Designing a minibinder against a MoaD/ThiS family protein

The target is a MoaD/ThiS family protein from Thermoprotei.

Target sequence: MRLELITPTTGRVVKEVVLKGTVKLSDVVDAVFNELGVKMRYSDLEPYYLVVINGKQLEEGVRWDIIYLDDDDYVVIIPFASGG

Starting binder sequence: DVRRELLELLREVREEFGEDSDAYVFFRILIEQILSSSNPERAREMIRMEGKYFLDYVEEEGEPDPEDIELLERFFDRLEKFLDELASQ

Co-folded model of the target and the binder:
């Protein structure tokens, strides 16, 4: 799968992540942070970031640990501090 | 207005640290997020969370000069003051 992540600290990061079967969005994000050496966790982003999966925006408030991805997915995570 | 003041702040960050600096990238992305936000309270929480991780990152990449840390903190304080102005509207 492909992850595009934008944070103020990391800048724009694009990673190709090989998945075996289905994997939680939260686990993919944490694995990427660990690889980058950044101490952030998915839960730090969850309240403040917009997630787009295959061109469709994830609804606000949906937990990332119940979203499952496969190896064909393309995910974009960008800052979005609005509740609207 | 707040938009002009935020863009002026970003210009000052560029002057102090350079357009290729981690600090400029940090504030540019953060300010763009603030300008797109309709929720000042959420923006404030994000500034504090992102600022904490950025300062930790800067310290891990090297030992920054205390003057640079003080300057970054002043930029963060100005950001929060702008959010206070937005919240009062």
């Amino acid at each position: 799968m492909r992850l595009e992540l934008i944070t103020p600290t990391t800048g724009r990061v694009v990673k190709e992540v090989v998945l075996k079967g289905t994997v939680k969005l939260s686990d993919v994000v944490d694995a990427v942070f660990n690889e980058l050496g950044v101490k952030m966790r998915y839960s730090d982003l969850e309240p403040y970031y917009l997630v787009v999966i295959n061109g469709k925006q994830l609804e606000e408030g949906v937990r990332w640990d119940i979203i499952y991805l496969d190896d064909d997915d393309y995910v974009v995570i960008i800052p979005f501090a609005s509740g609207g | 207005d707040v938009r002009r003041e935020l863009l002026e702040l970003l210009r000052e960050v560029r002057e102090e640290f350079g357009e290729d600096s981690d600090a400029y990238v940090f504030f540019r992305i953060l300010i763009e997020q603030i300008l797109s936000s309709s929720n000042p309270e959420r923006a404030r929480e994000m500034i504090r969370m992102e600022g904490k991780y950025f300062l930790d990152y800067v310290e891990e990449e090297g030992e920054p000069d205390p003057e640079d840390i003080e300057l970054l903190e002043r930029f963060f304080d100005r950001l929060e003051k702008f959010l206070d102005e937005l919240a009062s509207q």

All structures and binding effects described here come from computation, not from experiment.

What happens when the starting binder takes S36E, Y53F and D56E? Its Tyr53, on helix 3, lies against the target's Lys39, Met40 and Asp44 and hydrogen-bonds to that aspartate. Its Ser36 and Asp56 have no lasting contact with the target.

Result: The candidate is predicted to bind more tightly and becomes the running best. Phe53 keeps the packing without the hydrogen bond, while Glu36 grazes target Ser82 and Glu56 grazes target Lys39. The longer acid at 56 may reach the lysine more easily, though no edit is tested alone.

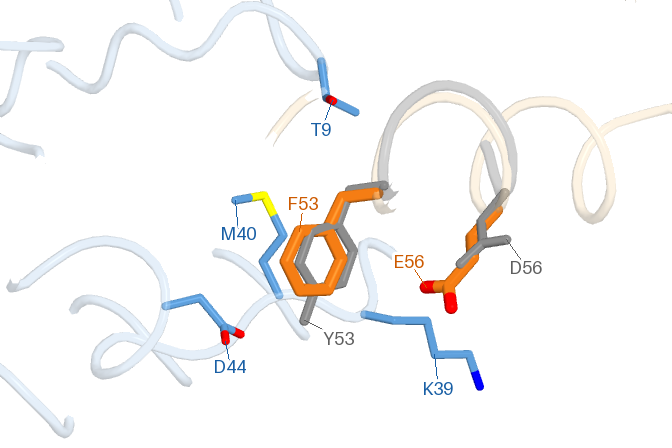
Y53F and D56E, with old side chains in gray, new ones in orange, and target Thr9, Lys39, Met40 and Asp44 in blue. Throughout, dashed lines are the polar contacts of just the one model drawn; the description keeps to bonds found in a majority of the models.

How does the running best respond to the charge reversal E50K? Binder Glu50, on helix 3, rests against target Pro8 and hydrogen-bonds to target Tyr49.

Result: There is a large predicted loss, and no reliable bound arrangement emerges. Lysine's side chain cannot accept a hydrogen bond as glutamate's does, so the site probably depends on an acceptor here.

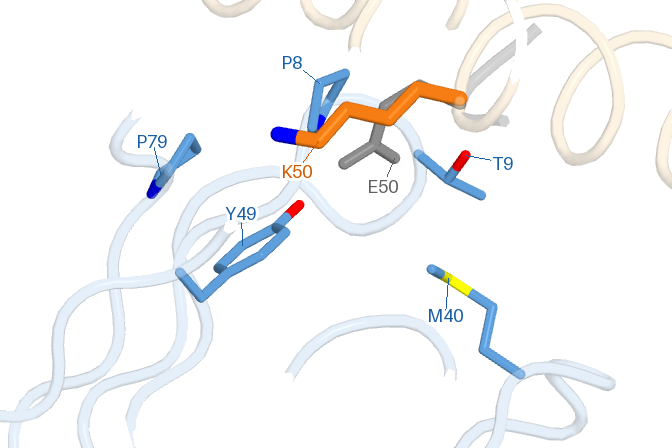
E50K overlaid on the earlier design's pose, near target Pro8, Thr9 and Tyr49.

What about M49W, E50S and E60Q together on helix 3? Binder Met49 touches target Tyr48, binder Glu50 meets target Pro8 and Tyr49, and binder Glu60 lies against target Lys39.

Result: This candidate is predicted to bind far worse and cannot be placed with confidence. Serine may be too short to replace Glu50, but the bulky tryptophan or the lost charge at 60 could also contribute.

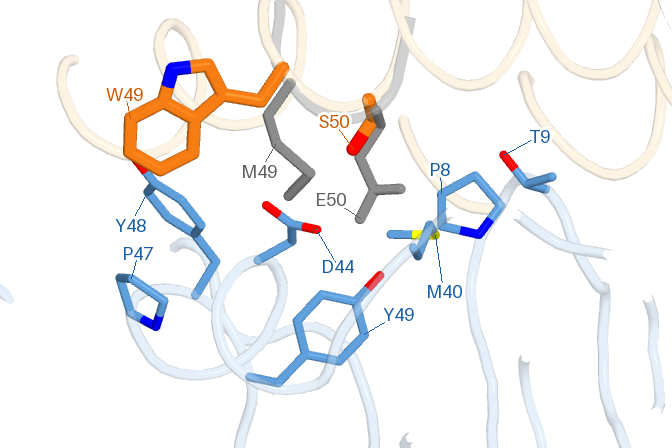
M49W and E50S overlaid on the earlier pose, near target Pro8, Thr9, Tyr48 and Tyr49.

Where do S38N, E45L and E56D lead? The binder's loop residue Ser38 brushes target Ser82, its Glu45 rests on target Tyr48, and its Glu56 just reaches target Lys39.

Result: The predicted effect is negative, so the edits are dropped. Asn38 and Asp56 make no stable contact, Leu45 only skims target Tyr48, and binder Phe53 loses its packing against target Lys39. Several small losses may be adding up.

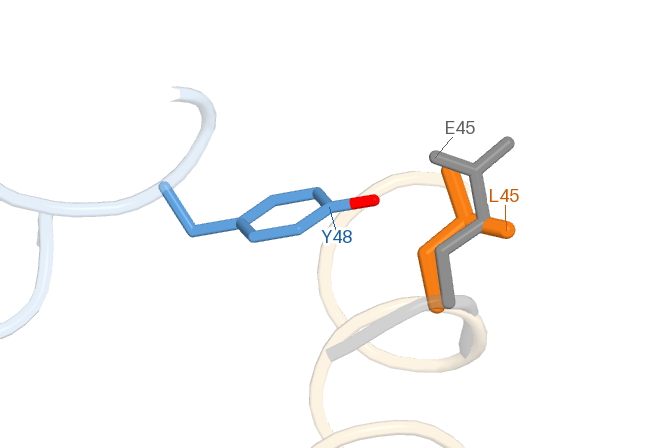
E45L beside target Tyr48.

On helix 2, what do V25T and L30F do? Binder Val25 lightly touches the target's Pro8 and Gly11, and binder Leu30 sits against the same proline.

Result: The pair gives a predicted gain and is carried forward. Thr25 grazes target Gly11, and Phe30 stays on target Pro8. Elsewhere, binder Phe26 gains target Thr9 and binder Ile34 gains target Pro8 and Pro79, while binder Tyr57 leaves Thr9. The helix may settle better against this loop, and either edit could be responsible.

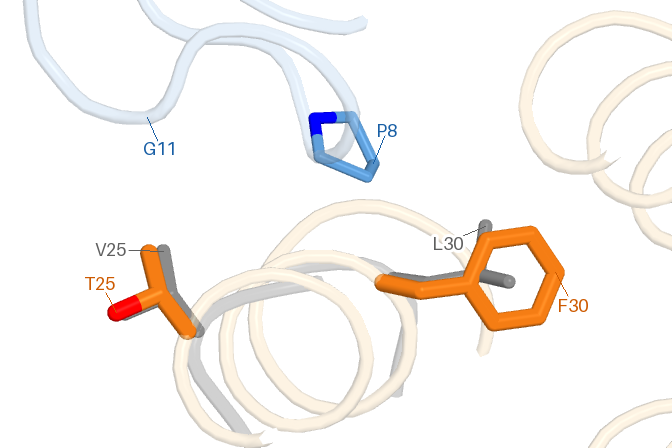
L30F and V25T beside target Pro8 and Gly11.

How does a candidate with S37F, E45I and E56Y fare? In the running best, Ser37 touches target Ala81, Glu45 packs and hydrogen-bonds with target Tyr48, and Glu56 forms a salt bridge with target Lys39.

Result: It is predicted to bind much more weakly, with no dependable model of the complex. The new side chains at 45 and 56 cannot reproduce that hydrogen bond and salt bridge, which may explain part of the loss.

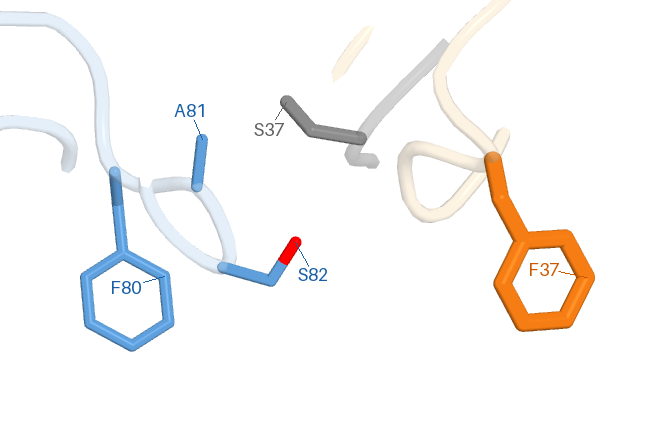
S37F overlaid on the earlier pose, near target Phe80, Ala81 and Ser82.

What follows from E50D, F54I and E61D, which all preserve charge? Binder Glu50 now hydrogen-bonds to the backbone and side chain of target Thr9, besides meeting target Pro8 and Tyr49. Binder Phe54 lies on Thr9, and binder Glu61 brushes target Gly37.

Result: The set is predicted to be strongly deleterious, and the binder's position becomes uncertain. Hydrogen bonds demand precise distances, so aspartate, a carbon shorter than glutamate, may fall short at 50. Losing the ring at 54 is another possible cause.

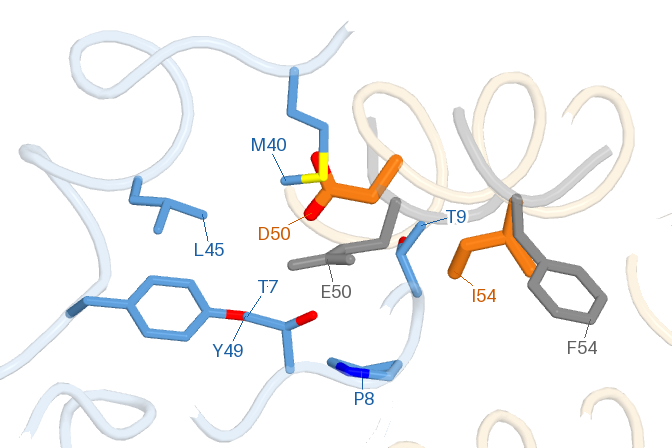
E50D and F54I overlaid on the earlier pose, near target Pro8, Thr9, Met40 and Tyr49.

What is the effect of I29L, M46V and E50M? Binder Ile29 covers the target's Ile6, Thr7, Pro8 and Gly11, and binder Met46 lies against the target's Tyr48 and Tyr49. Binder Glu50 bonds to target Thr9 and Tyr49.

Result: The predicted loss is large, and no trustworthy complex is obtained. Methionine has roughly glutamate's reach without its carboxylate, which suggests that length alone is insufficient at 50, although the other edits may also disturb packing.

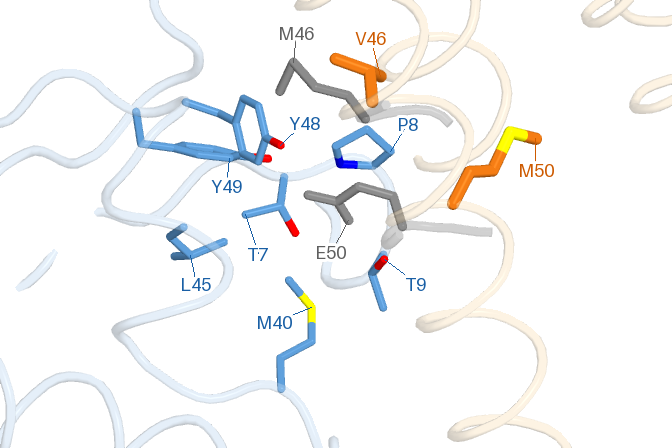
E50M and M46V overlaid on the earlier pose, near target Pro8, Thr9, Tyr48 and Tyr49.

And if I29W is paired with E50S? Both of the old binder residues touch target Pro8, with Ile29 extending to target Ile6, Thr7 and Gly11 and Glu50 bonding to target Thr9 and Tyr49.

Result: The candidate is predicted to bind far more weakly, and its contacts cannot be read reliably. Serine at 50 again accompanies a large loss, so the effect of the tryptophan remains unclear.

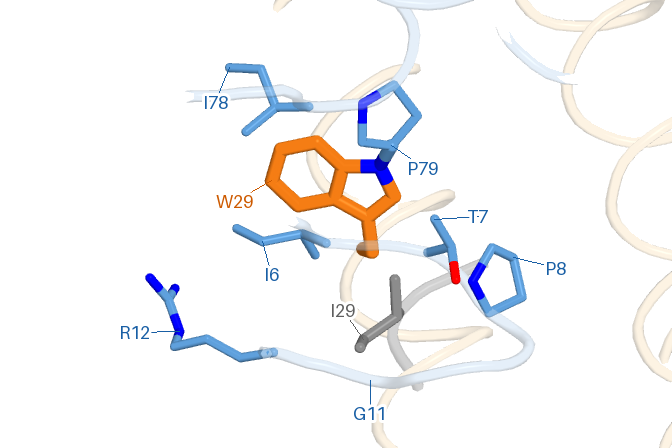
I29W near target Ile6, Thr7, Pro8, Gly11 and Pro79.

What does F53Y do by itself? It restores the starting tyrosine where binder Phe53 lies against the target's Lys39, Met40 and Asp44.

Result: The edit is predicted to be neutral, and the running best keeps Phe53. Tyr53 retains the packing and regains the hydrogen bond to target Asp44, while binder Glu50 picks up target Met40. The bond may only repay the cost of taking the hydroxyl out of water.

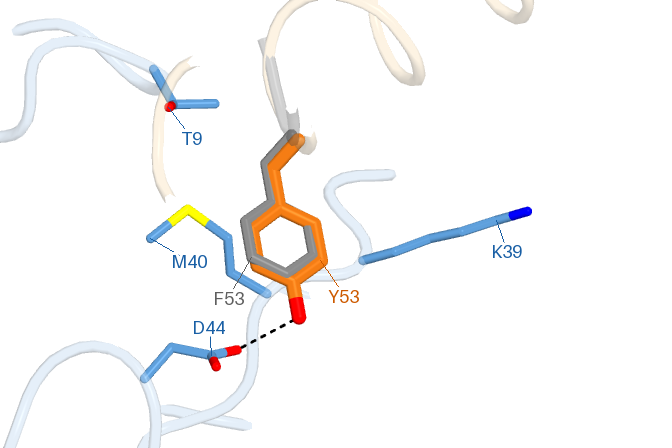
F53Y beside target Thr9, Lys39, Met40 and Asp44.

How do M49Y and E56D play out? Binder Met49 rests against the target's Asp44 and Tyr48, and binder Glu56 pairs with target Lys39.

Result: The predicted effect is strongly negative, with no convincing bound arrangement. A rigid ring may fit poorly where flexible methionine lies, and the shorter acid may struggle to reach the lysine. Both ideas agree with the earlier candidates carrying Trp49 or Asp56.

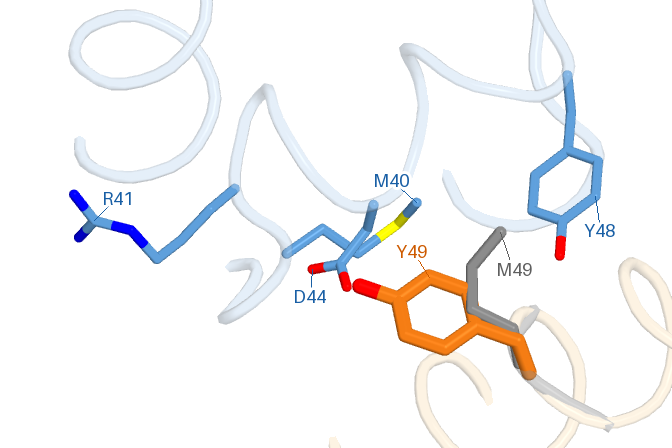
M49Y overlaid on the earlier pose, near target Met40, Arg41, Asp44 and Tyr48.

What happens with F30S alone? The edit puts a small polar side chain on helix 2, where binder Phe30 presses against target Pro8.

Result: This candidate is predicted to bind far more tightly and becomes the running best. Ser30 hardly reaches target Pro8, binder Ile34 loses that proline, and binder Ile29 loses target Ile6 and Gly11. However, binder Gln33 now lies against target Ala81 and hydrogen-bonds to its backbone. Removing bulk plausibly lets the helix sit better against the target's C-terminal end, outweighing the lost packing.

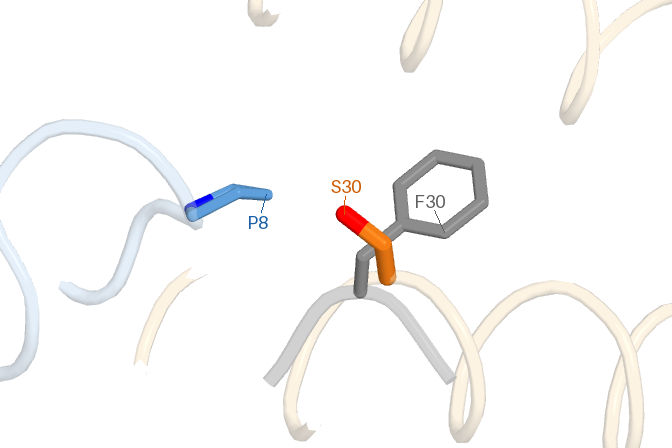
F30S beside target Pro8.

What comes of R42E, E45R and E50L? Binder Arg42 hydrogen-bonds to the backbone of target Pro47, lies against target Tyr48 and Phe80, and forms a salt bridge with target Glu60. Binder Glu45 bonds to target Tyr48, and binder Glu50 to target Thr9 and Tyr49.

Result: A large predicted loss follows, leaving the binding geometry unresolved. Glu42 would face a like charge and Leu50 has no polar group, so there are several plausible causes.

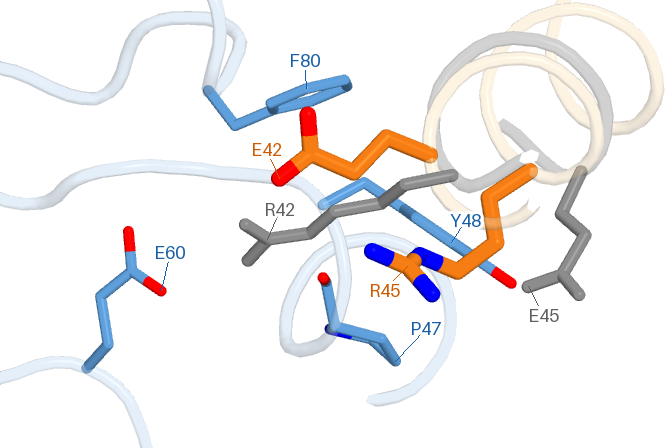
R42E and E45R overlaid on the earlier pose, near target Pro47, Tyr48, Glu60 and Phe80.

How does F53Y behave alongside Y57M? Binder Phe53 contacts the target's Lys39, Met40 and Asp44, while binder Tyr57 now rests on the target's Gly37 and Val38.

Result: Predicted binding is essentially unchanged, and neither edit is kept. Tyr53 adds its hydrogen bond to target Asp44, and Met57 contacts target Thr9 in place of the tyrosine's partners. Position 57 seems able to trade one patch of packing for another.

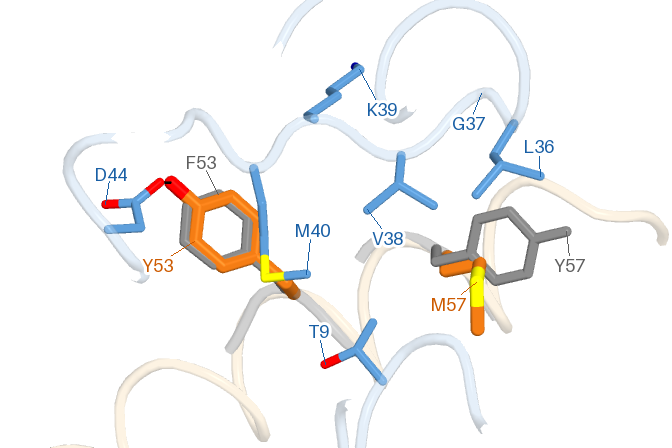
F53Y and Y57M beside target Thr9, Gly37, Val38, Lys39, Met40 and Asp44.

What do S37F and M49K bring? In the running best, Ser37 touches target Phe80, and Met49 lies against target Asp44 and Tyr48.

Result: The candidate is predicted to bind much worse, even though Phe37 reaches target Phe80 and Ala81 and Lys49 forms a salt bridge with target Asp44. Position 49 loses target Tyr48, and binder Arg42 loses target Phe80. The new contacts probably fail to compensate for packing lost against those rings.

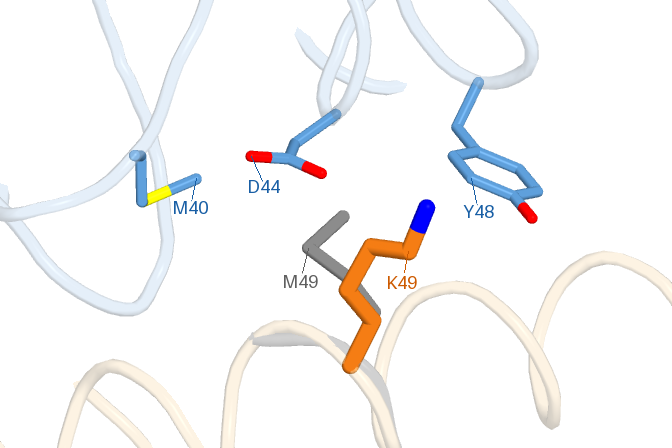
M49K beside target Met40, Asp44 and Tyr48.

What if T25M, S30L and F53Y are combined? Binder Thr25 skims target Pro8 and Gly11, binder Ser30 skims the same proline, and binder Phe53 sits against target Lys39, Met40 and Asp44.

Result: The combination is predicted to be highly deleterious. Met25 settles on target Gly11, Leu30 on target Pro8, and Tyr53 bonds to target Asp44. Binder Met49 gains target Met40, and target Thr9 exchanges binder Phe26 for Tyr57. Binder Gln33, however, loses both its packing and its hydrogen bond with target Ala81. This supports the idea that bulk at 30 obstructs that contact, although Met25 may share the blame.

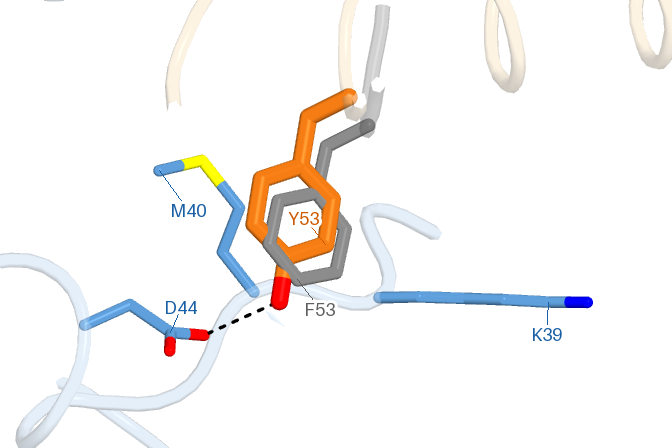
F53Y beside target Lys39, Met40 and Asp44.

How does the binder take I29Y, F54Q and E56W? Its Ile29 touches target Thr7 and Pro8, its Phe54 covers target Thr9, and its Glu56 pairs with target Lys39.

Result: It is predicted to bind far more weakly and has no well-defined position on the target. Crowding at 29, lost ring packing at 54 and a lost salt bridge at 56 are all possible reasons.

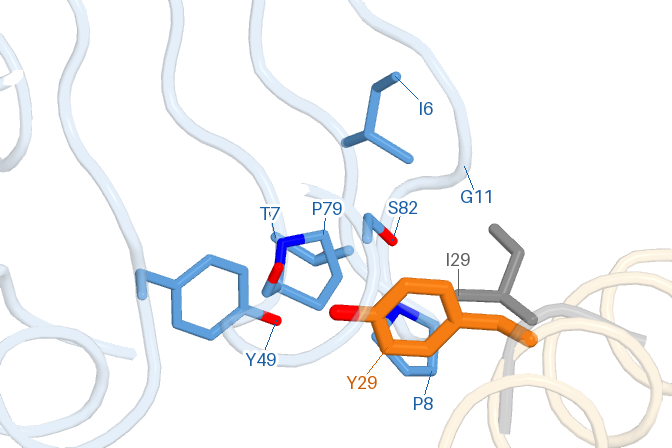
I29Y overlaid on the earlier pose, near target Ile6, Thr7, Pro8 and Gly11.

Where do T25I, I29V and E50K leave the design? Binder Thr25 brushes target Pro8 and Gly11, and binder Ile29 rests on target Thr7 and Pro8. Binder Glu50 touches target Pro8 and Met40 and bonds to target Thr9 and Tyr49.

Result: The predicted effect is sharply negative, with no reliable placement. E50K alone gave a similar outcome earlier, so it is probably sufficient here, and little can be learned about the other edits.

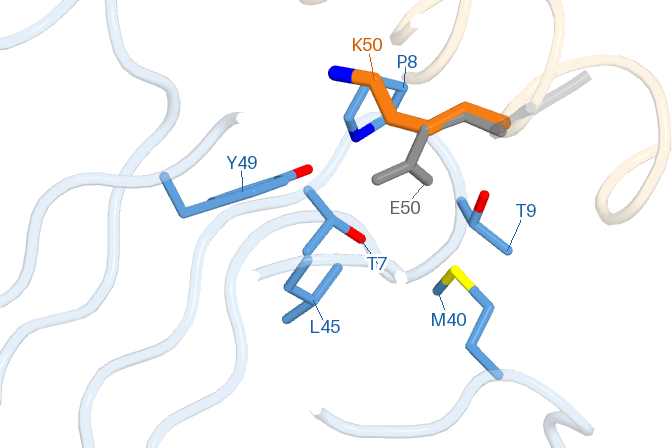
E50K overlaid on the earlier pose, near target Pro8, Thr9, Met40 and Tyr49.

What results from A43V, E45D and F53Y on helix 3? Binder Ala43 touches target Phe80, binder Glu45 packs and hydrogen-bonds with target Tyr48, and binder Phe53 lies against target Lys39, Met40 and Asp44.

Result: The set is predicted to be beneficial and is kept. Val43 stays on target Phe80, Asp45 touches target Tyr48 without the hydrogen bond, and Tyr53 bonds to target Asp44. Since F53Y alone was neutral earlier, the gain may come from 43 or 45. Valine could fill the space by the phenylalanine better, but the contacts do not settle the cause.

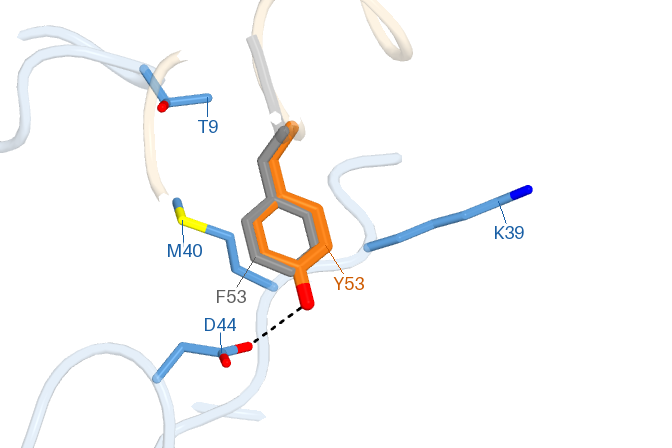
F53Y beside target Thr9, Lys39, Met40 and Asp44.

That candidate is the best overall, with a confidently modelled interface, and is predicted to bind far more tightly than the starting design. It carries V25T, L30S, S36E, A43V, E45D and D56E, with position 53 back at tyrosine.

Final binder sequence: DVRRELLELLREVREEFGEDSDAYTFFRISIEQILESSNPERVRDMIRMEGKYFLEYVEEEGEPDPEDIELLERFFDRLEKFLDELASQ

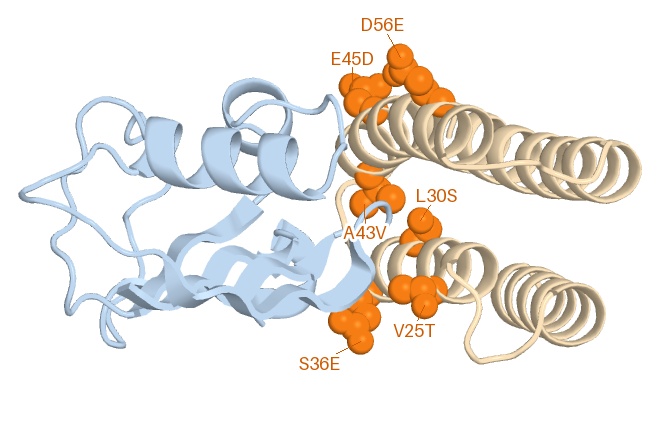
The final complex, with the target in pale blue, the binder in pale orange and the side chains that differ from the start as orange spheres.

What does this target want from a binder? The predictions most consistently favor glutamate at binder position 50, lying against target Pro8 and Met40 and hydrogen-bonding to target Thr9 and Tyr49. Every candidate that replaces it shows a large predicted loss, though only lysine is tested alone. They also favor a small residue, serine, at 30, which appears to let binder Gln33 reach the backbone of target Ala81.

Around these positions, the favored design supplies nonpolar packing. Its Phe26, Ile29 and Phe54 cover the target's stretch from Thr7 to Thr9, its Val43 and Met46 meet target Phe80, and its Met46 and Met49 flank target Tyr48. Either phenylalanine or tyrosine serves at 53, and an acid is retained at 45. Charges are matched, with binder Arg42 facing target Glu60, and binder Glu56 and Glu60 facing target Lys39.

The predictions argue against replacing binder Glu50 or restoring bulk at 30. More tentatively, because these edits come in groups, they disfavor aromatic residues at binder positions 29, 37, 49 and 56, lysine at 49 and aspartate at 56. They also warn against judging an edit by its own contacts, since a side chain that touches more of the target can cost its neighbors theirs.